Side-chain changes in a minibinder against PqqD

The target is coenzyme PQQ synthesis protein D (PqqD) from Pectinatus, possibly a single domain of it: MKKDIVFKICGKDTAISYNILRLSKFEKAIGQSLFFVMSAGGVLKAMDINFTLAGLAYGLKNELTIAEAAELVQKHCDEGGLLDDINDAIYRAIVASGLFIKTDAGETVKETK

The starting binder has 63 residues: NNLTLEEQIDRIAHEVAARYGAILEAYVASGKGTKEEELELYIQIAREAAQEFRRRVAELLAQ

Modelled complex:
């Protein structure tokens, strides 16, 4: 069920994915549960560069330090790239990890209104 | 009036997040969308909120 999310950084194809260890590092770095991040309350995190840096740093196959992720994000933005495209990929990779979606991915969920 | 710059930026962030988050919550509560549609809306809402936040902060800093 693990799936890479592919997107462009500095014009180059980049892939991120999360396993439990990567998610643990990500949560520790931002001080927030990713379940909260994937709720409506997590919209505030889209405004937080630390979310972007940690998600990128710990989602890459070859982990970066936060400082290295910051350099990469800065270069991407300097070249006209959008920070938001990185955030989009992070959100998709969190869902693709399979951590959140037992009822959504494989189960018939009906009447939760 | 009496807010520091940092406090004004924080106020903007929470105001924007609350407004955009309410749109997502209403959609989720409606039950109209699949979980995929809810995810796509969440991503779009997060993107738009971040863009609005940056616009408002840039305007604040330019005064």
């Amino acid at each position: 069920m693990k799936k890479d999310i592919v997107f462009k950084i500095c014009g180059k194809d980049t892939a991120i994915s999360y396993n439990i260890l990567r998610l643990s590092k990500f949560e520790k770095a931002i001080g927030q549960s990713l379940f909260f991040v994937m709720s409506a309350g997590g919209v505030l995190k889209a405004m937080d560069i630390n979310f972007t840096l940690a998600g990128l740093a710990y989602g890459l196959k070859n982990e970066l330090t936060i400082a290295e992720a910051a350099e990469l994000v800065q270069k991407h933005c300097d070249e006209g790239g959008l920070l938001d495209d990185i955030n989009d990929a992070i959100y998709r990779a969190i869902v693709a990890s399979g951590l959140f979606i037992k009822t959504d991915a494989g189960e018939t969920v009906k009447e939760t209104k | 009036n009496n807010l520091t710059l940092e406090e004004q930026i924080d106020r903007i962030a929470h105001e924007v997040a609350a407004r955009y988050g309410a749109i997502l919550e209403a959609y989720v509560a409606s039950g109209k969308g699949t979980k995929e549609e809810e995810l796509e809306l969440y991503i779009q809402i997060a993107r738009e909120a971040a863009q609005e936040f940056r616009r408002r902060v840039a305007e604040l800093l330019a005064q």

The site is mostly helical. It combines a largely nonpolar stretch of the target, V37 to M47, with a stretch where charged D84, D85, D88 and R92 lie alongside Y91 and V95. Binder helix 1 meets the first stretch, and helix 2 reaches both. Every structure and binding effect described here is computed, not measured. Each trial starts from the baseline, the best design up to that point.

Trial 1 makes Y42M, A46F and F53Y in helix 2, and the predicted bond with the target is stronger than in the starting design. Binder A46 touches only target Y91, whereas F46 also reaches G42, V43 and A46, plausibly filling space that alanine leaves empty. Binder M42 keeps tyrosine's contact with target M38 but gives up its hydrogen bond to the V37 backbone and some packing. Binder Y53 rests on target M47, as phenylalanine does. The gain belongs to the set, and comes despite binder E38 now lying near the like-charged target E107. All three changes carry forward.

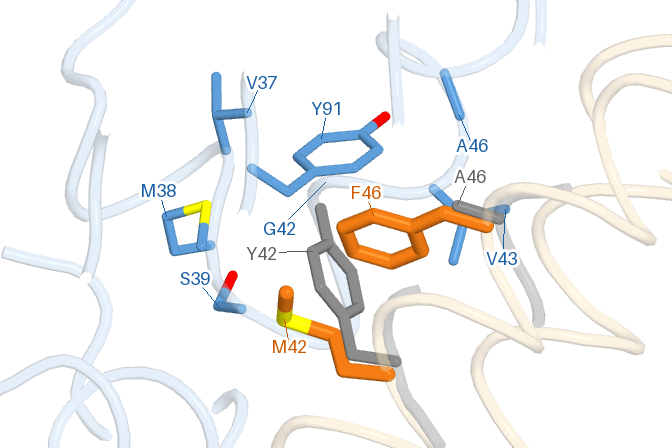
Y42M and A46F near target V37, M38, V43 and Y91, with old side chains gray, new ones orange and target residues blue. Throughout, dashed lines are the polar contacts of just the one model drawn; the discussion ignores those that don't recur across predictions.

Trial 2 makes A49N and R54V in helix 2. According to the structural model, they sharply decrease binding. In the baseline, binder A49 grazes target V43 and M47, and R54 forms a salt bridge with target D84. Valine cannot pair with that charge, and asparagine brings a polar group toward nonpolar neighbours. Either could matter, but the variant has no reliable placement on the target to inspect. The baseline stays.

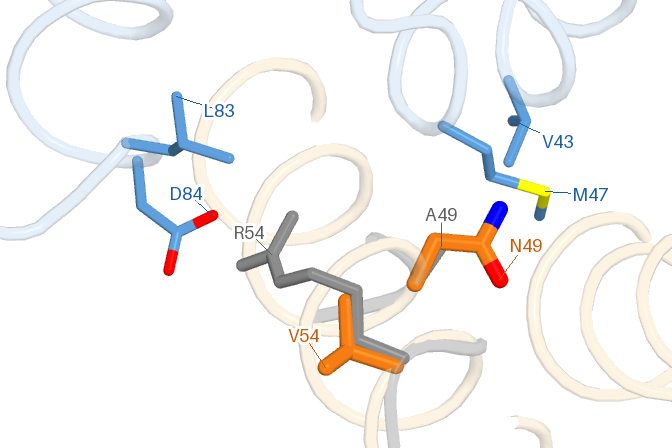
A49N and R54V laid onto the baseline's pose, near target V43, M47, L83 and D84.

Trial 3 makes F46A and A50S in helix 2. Next to the baseline, this variant is predicted to bind much worse. Without its ring, binder position 46 loses target G42, V43 and A46 and keeps only Y91. Binder A50 sits against target A46, while serine merely brushes it and its neighbours. Losing the ring is a likely cost, though the serine prevents a clean test. Neither change is kept.

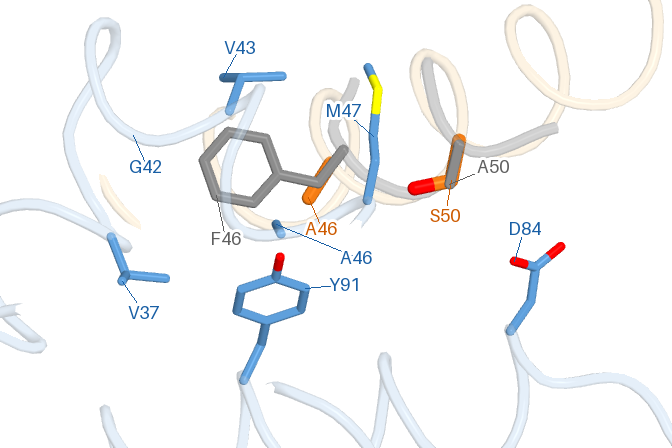
F46A and A50S near target G42, V43, A46, M47 and Y91.

Trial 4 changes the binder by L24E in helix 1 and R47K and A49G in helix 2, and the computed outcome is a steep decline in binding. Baseline L24 lies against target A40, R47 forms salt bridges with D85 and D88, and A49 lightly touches V43 and M47. Glutamate puts charge at a nonpolar contact, lysine lacks arginine's broad hydrogen-bonding tip, and glycine tends to loosen helices. With no dependable pose, these remain possibilities. The baseline stands.

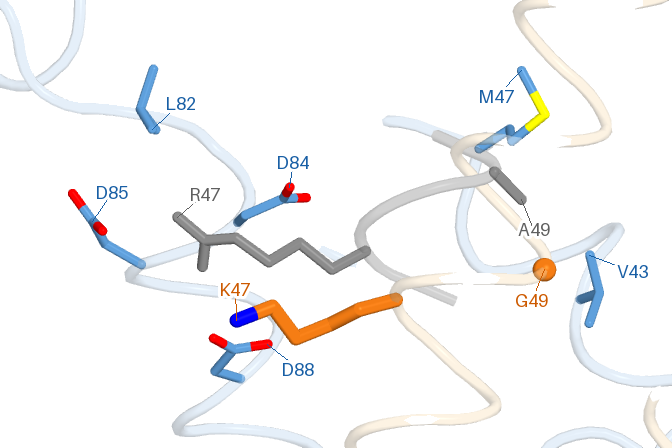
R47K and A49G near target V43, M47, D84, D85 and D88.

Trial 5 combines V28Y in helix 1 with I45M and A50S in helix 2, and predicted affinity is lower than the baseline's. Binder position 28 trades target E107 for A40, position 45 loses its faint contact with target V43, and position 50 leaves target A46. Binder A17 also slips off target V43, although R47 gains a salt bridge with D84. Scattered losses of nonpolar contact may outweigh that gain. The changes are dropped.

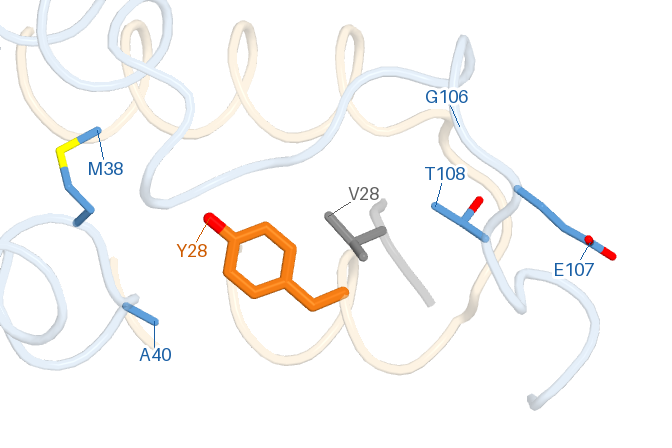
V28Y near target M38, A40 and E107.

Trial 6 makes Y20H in helix 1 and L39S and R54K in helix 2, which together appear highly detrimental to predicted binding. In the baseline, binder Y20 skims target V43, L39 leans on V95, and R54 pairs with D84. Serine is too small and polar to replace leucine's packing, and lysine keeps arginine's charge but alters its geometry. The model cannot settle on a pose, so the cause stays open. The baseline holds.

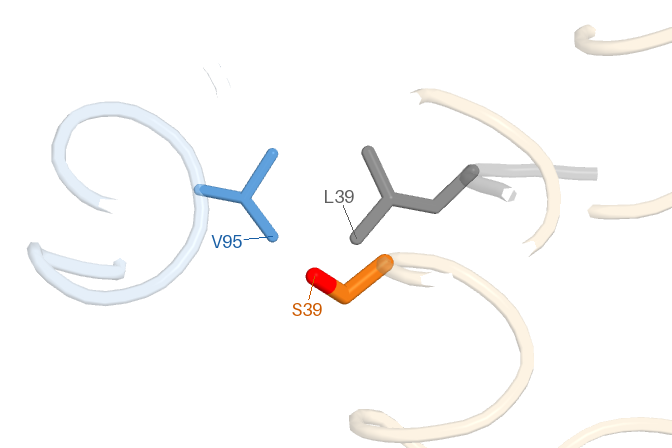
L39S near target V95.

Trial 7 makes L39M and I43L in helix 2, and the modelled bond with the target is far weaker than in the baseline. Binder L39 contacts target V95, while I43 nestles against D88, Y91 and R92. Both replacements are nonpolar and of similar size, yet no trustworthy pose emerges. Side-chain shape may matter here, but the contacts do not explain so large a drop. Both are discarded.

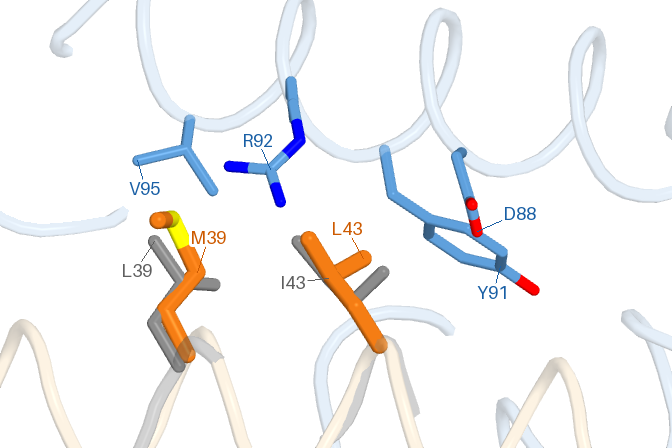
I43L and L39M near target D88, Y91, R92 and V95.

Trial 8 makes Y20S and L24F in helix 1 and L39E in helix 2. The model predicts that they greatly decrease binding. The original residues meet target V43, A40 and V95, respectively, all nonpolar. Serine removes a ring, phenylalanine adds bulk, and glutamate offers a charge that valine cannot complement. The variant's position is too uncertain to tell these effects apart, and the baseline remains.

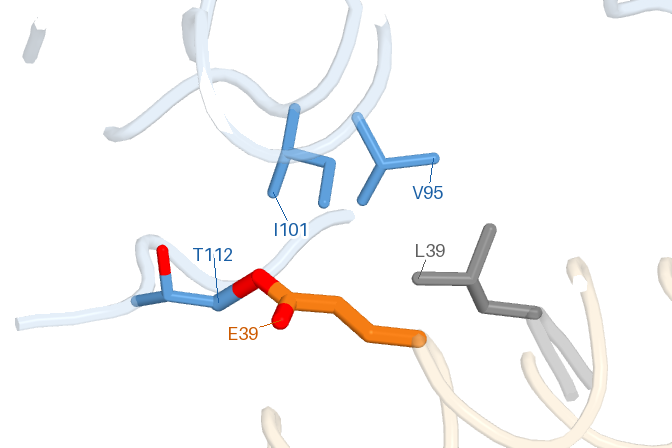
L39E near target V95, I101 and T112.

Trial 9 makes G21A and L24H in helix 1 and K35E in helix 2. This variant is expected to bind much worse than the baseline. There, binder G21 grazes target A40 and V43, L24 rests on A40, and K35 just reaches E107. Histidine makes a nonpolar contact more polar, and reversing the charge at 35 could repel E107. No credible pose is available to check either idea. Nothing carries forward.

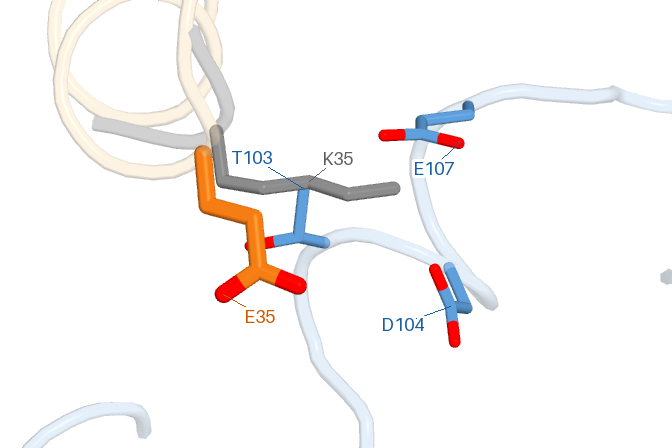
K35E laid onto the baseline's pose, near target T103, D104 and E107.

Trial 10 brings I43V and Y53H to helix 2, and the predicted outcome is a decline in binding. Valine, one carbon smaller than isoleucine, keeps target D88 and R92 but no longer reaches Y91. Binder H53 still touches target M47, though with a smaller, more polar ring. Either change could weaken nonpolar packing, and the baseline is retained.

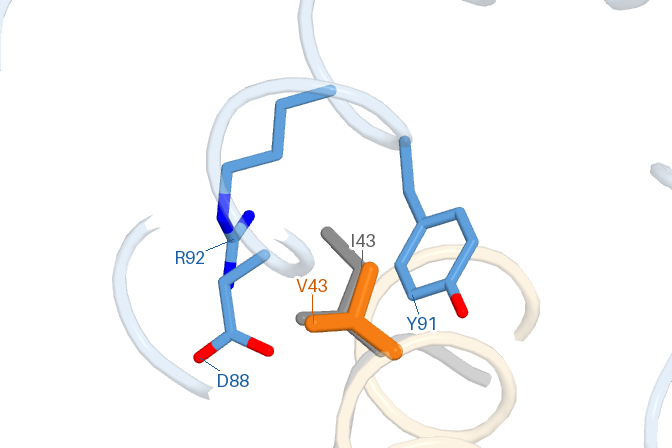
I43V near target D88, Y91 and R92.

Trial 11 makes H14I and A17L in helix 1, and computed affinity is much lower than the baseline's. Binder H14 and A17 both contact target L44, and neither replacement does so steadily, though L17 keeps alanine's contact with target V43. Perhaps leucine is too large to let the helix lie close. Added hydrophobicity does not ensure added contact, and both changes are set aside.

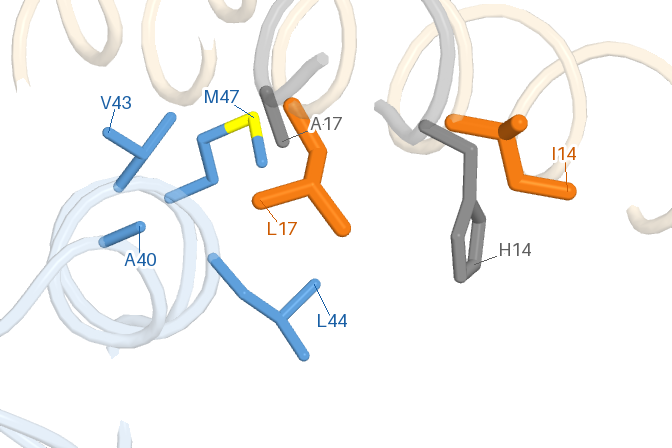
A17L and H14I near target V43, L44 and M47.

Trial 12 makes V16I in helix 1 and L39F in helix 2, and the pair appears beneficial to predicted binding. Binder I16 keeps valine's contact with target M47. At binder position 39, leucine touches only target V95, while phenylalanine also reaches M38, Y91 and R92. Binder E38 also no longer lies close to target E107. The ring's wider coverage is an appealing explanation, although it is not tested alone. This variant becomes the baseline.

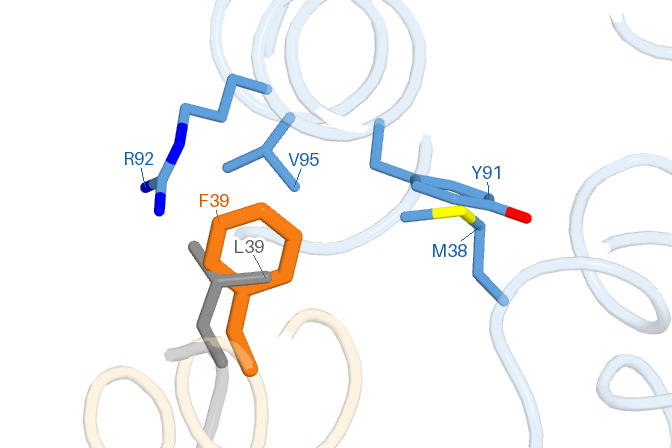
L39F near target M38, Y91, R92 and V95.

Trial 13 makes F39Y and F46Y in helix 2, and the predicted bond with the target is weaker than in the baseline. Binder Y39 keeps target M38 and V95 but trades Y91 and R92 for F100 and I101, hydrogen-bonding to the F100 backbone. Binder Y46 keeps its packing and adds hydrogen bonds to the target backbone at V37, S39 and V43. These bonds may not repay the cost of taking hydroxyls out of water or shifting the ring at 39. Both phenylalanines stay.

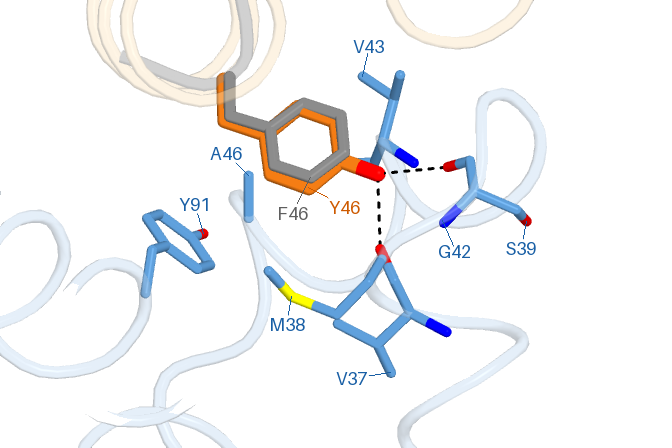
F46Y near target V37, S39, V43 and Y91.

Trial 14 makes G21S in helix 1 and K35I in helix 2. According to the model, they increase binding. Binder S21 settles against target A40, which glycine only grazes, and serine may also steady the helix. In this baseline, binder K35 lies against target T103, and isoleucine keeps that contact without carrying a charge into it. Either may help, even as binder M42 loses a contact it has in the baseline with target Y91. Both changes join the baseline.

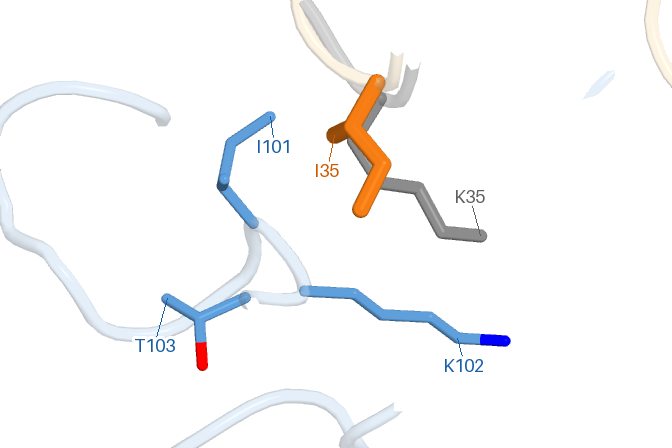
K35I near target I101, K102 and T103.

Trial 15 makes H14N in helix 1 and A50G and Q51L in helix 2. Next to the baseline, the variant is predicted to bind worse. Binder N14 has only a faint hold on target L44, and G50 loses alanine's light touch on target M47. Binder L51 still lies against target D84 but cannot make glutamine's hydrogen bond. Binder R47 and R54 gain hydrogen bonds to the target backbone, but R47 loses its salt bridge with D88 and F39 leaves M38. The losses seem to dominate, and the baseline is kept.

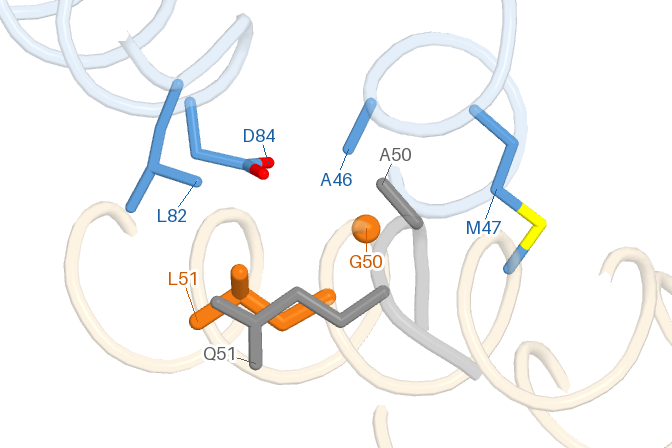
Q51L and A50G near target A46, M47 and D84.

Trial 16 makes R47S and R54M in helix 2, and the computed outcome is a severe decline in binding. Baseline R47 forms salt bridges with target D85 and D88, while R54 pairs with D84 and rests on L83. Neutral replacements leave that acidic patch without these partners, a plausible cause, though the variant cannot be placed with confidence. Both arginines stay.

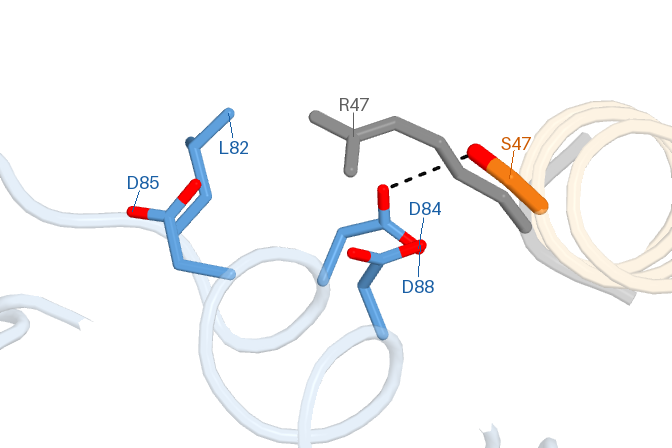
R47S near target D84, D85 and D88.

The best design overall comes from trial 14 and carries V16I, G21S, K35I, L39F, Y42M, A46F and F53Y. It has a confidently modelled interface and is predicted to bind far better than the start.

Its sequence is: NNLTLEEQIDRIAHEIAARYSAILEAYVASGKGTIEEEFELMIQIFREAAQEYRRRVAELLAQ

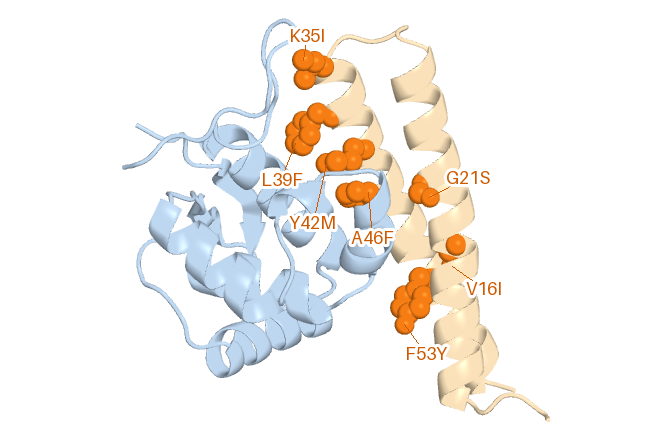
The whole final complex, with the target pale blue, the binder pale orange and side chains that differ from the start as orange spheres.

Since changes come in groups, preferences at single positions are inferences. The predictions favor a nonpolar core on binder helix 2: F39 against target M38, Y91, R92 and V95, I43 against D88, Y91 and R92, and F46 against G42, V43, A46 and Y91. Binder M42, I35 and Y53 extend it to target M38, T103 and M47. Beside this core, they favor binder R47 and R54 facing the target's aspartates, Q51 hydrogen-bonding to D84, and E40 paired with R92. On helix 1, they favor H14 at target L44, I16 at M47, small residues at 17 and 21, and L24 at A40.

The predictions argue against small or polar residues at binder position 39, shrinking 43 or 46, putting tyrosine at both 39 and 46, adding bulk at 17, and replacing L24 or either arginine. Even lysine for arginine, or leucine for I43, appears only in variants predicted to bind far worse.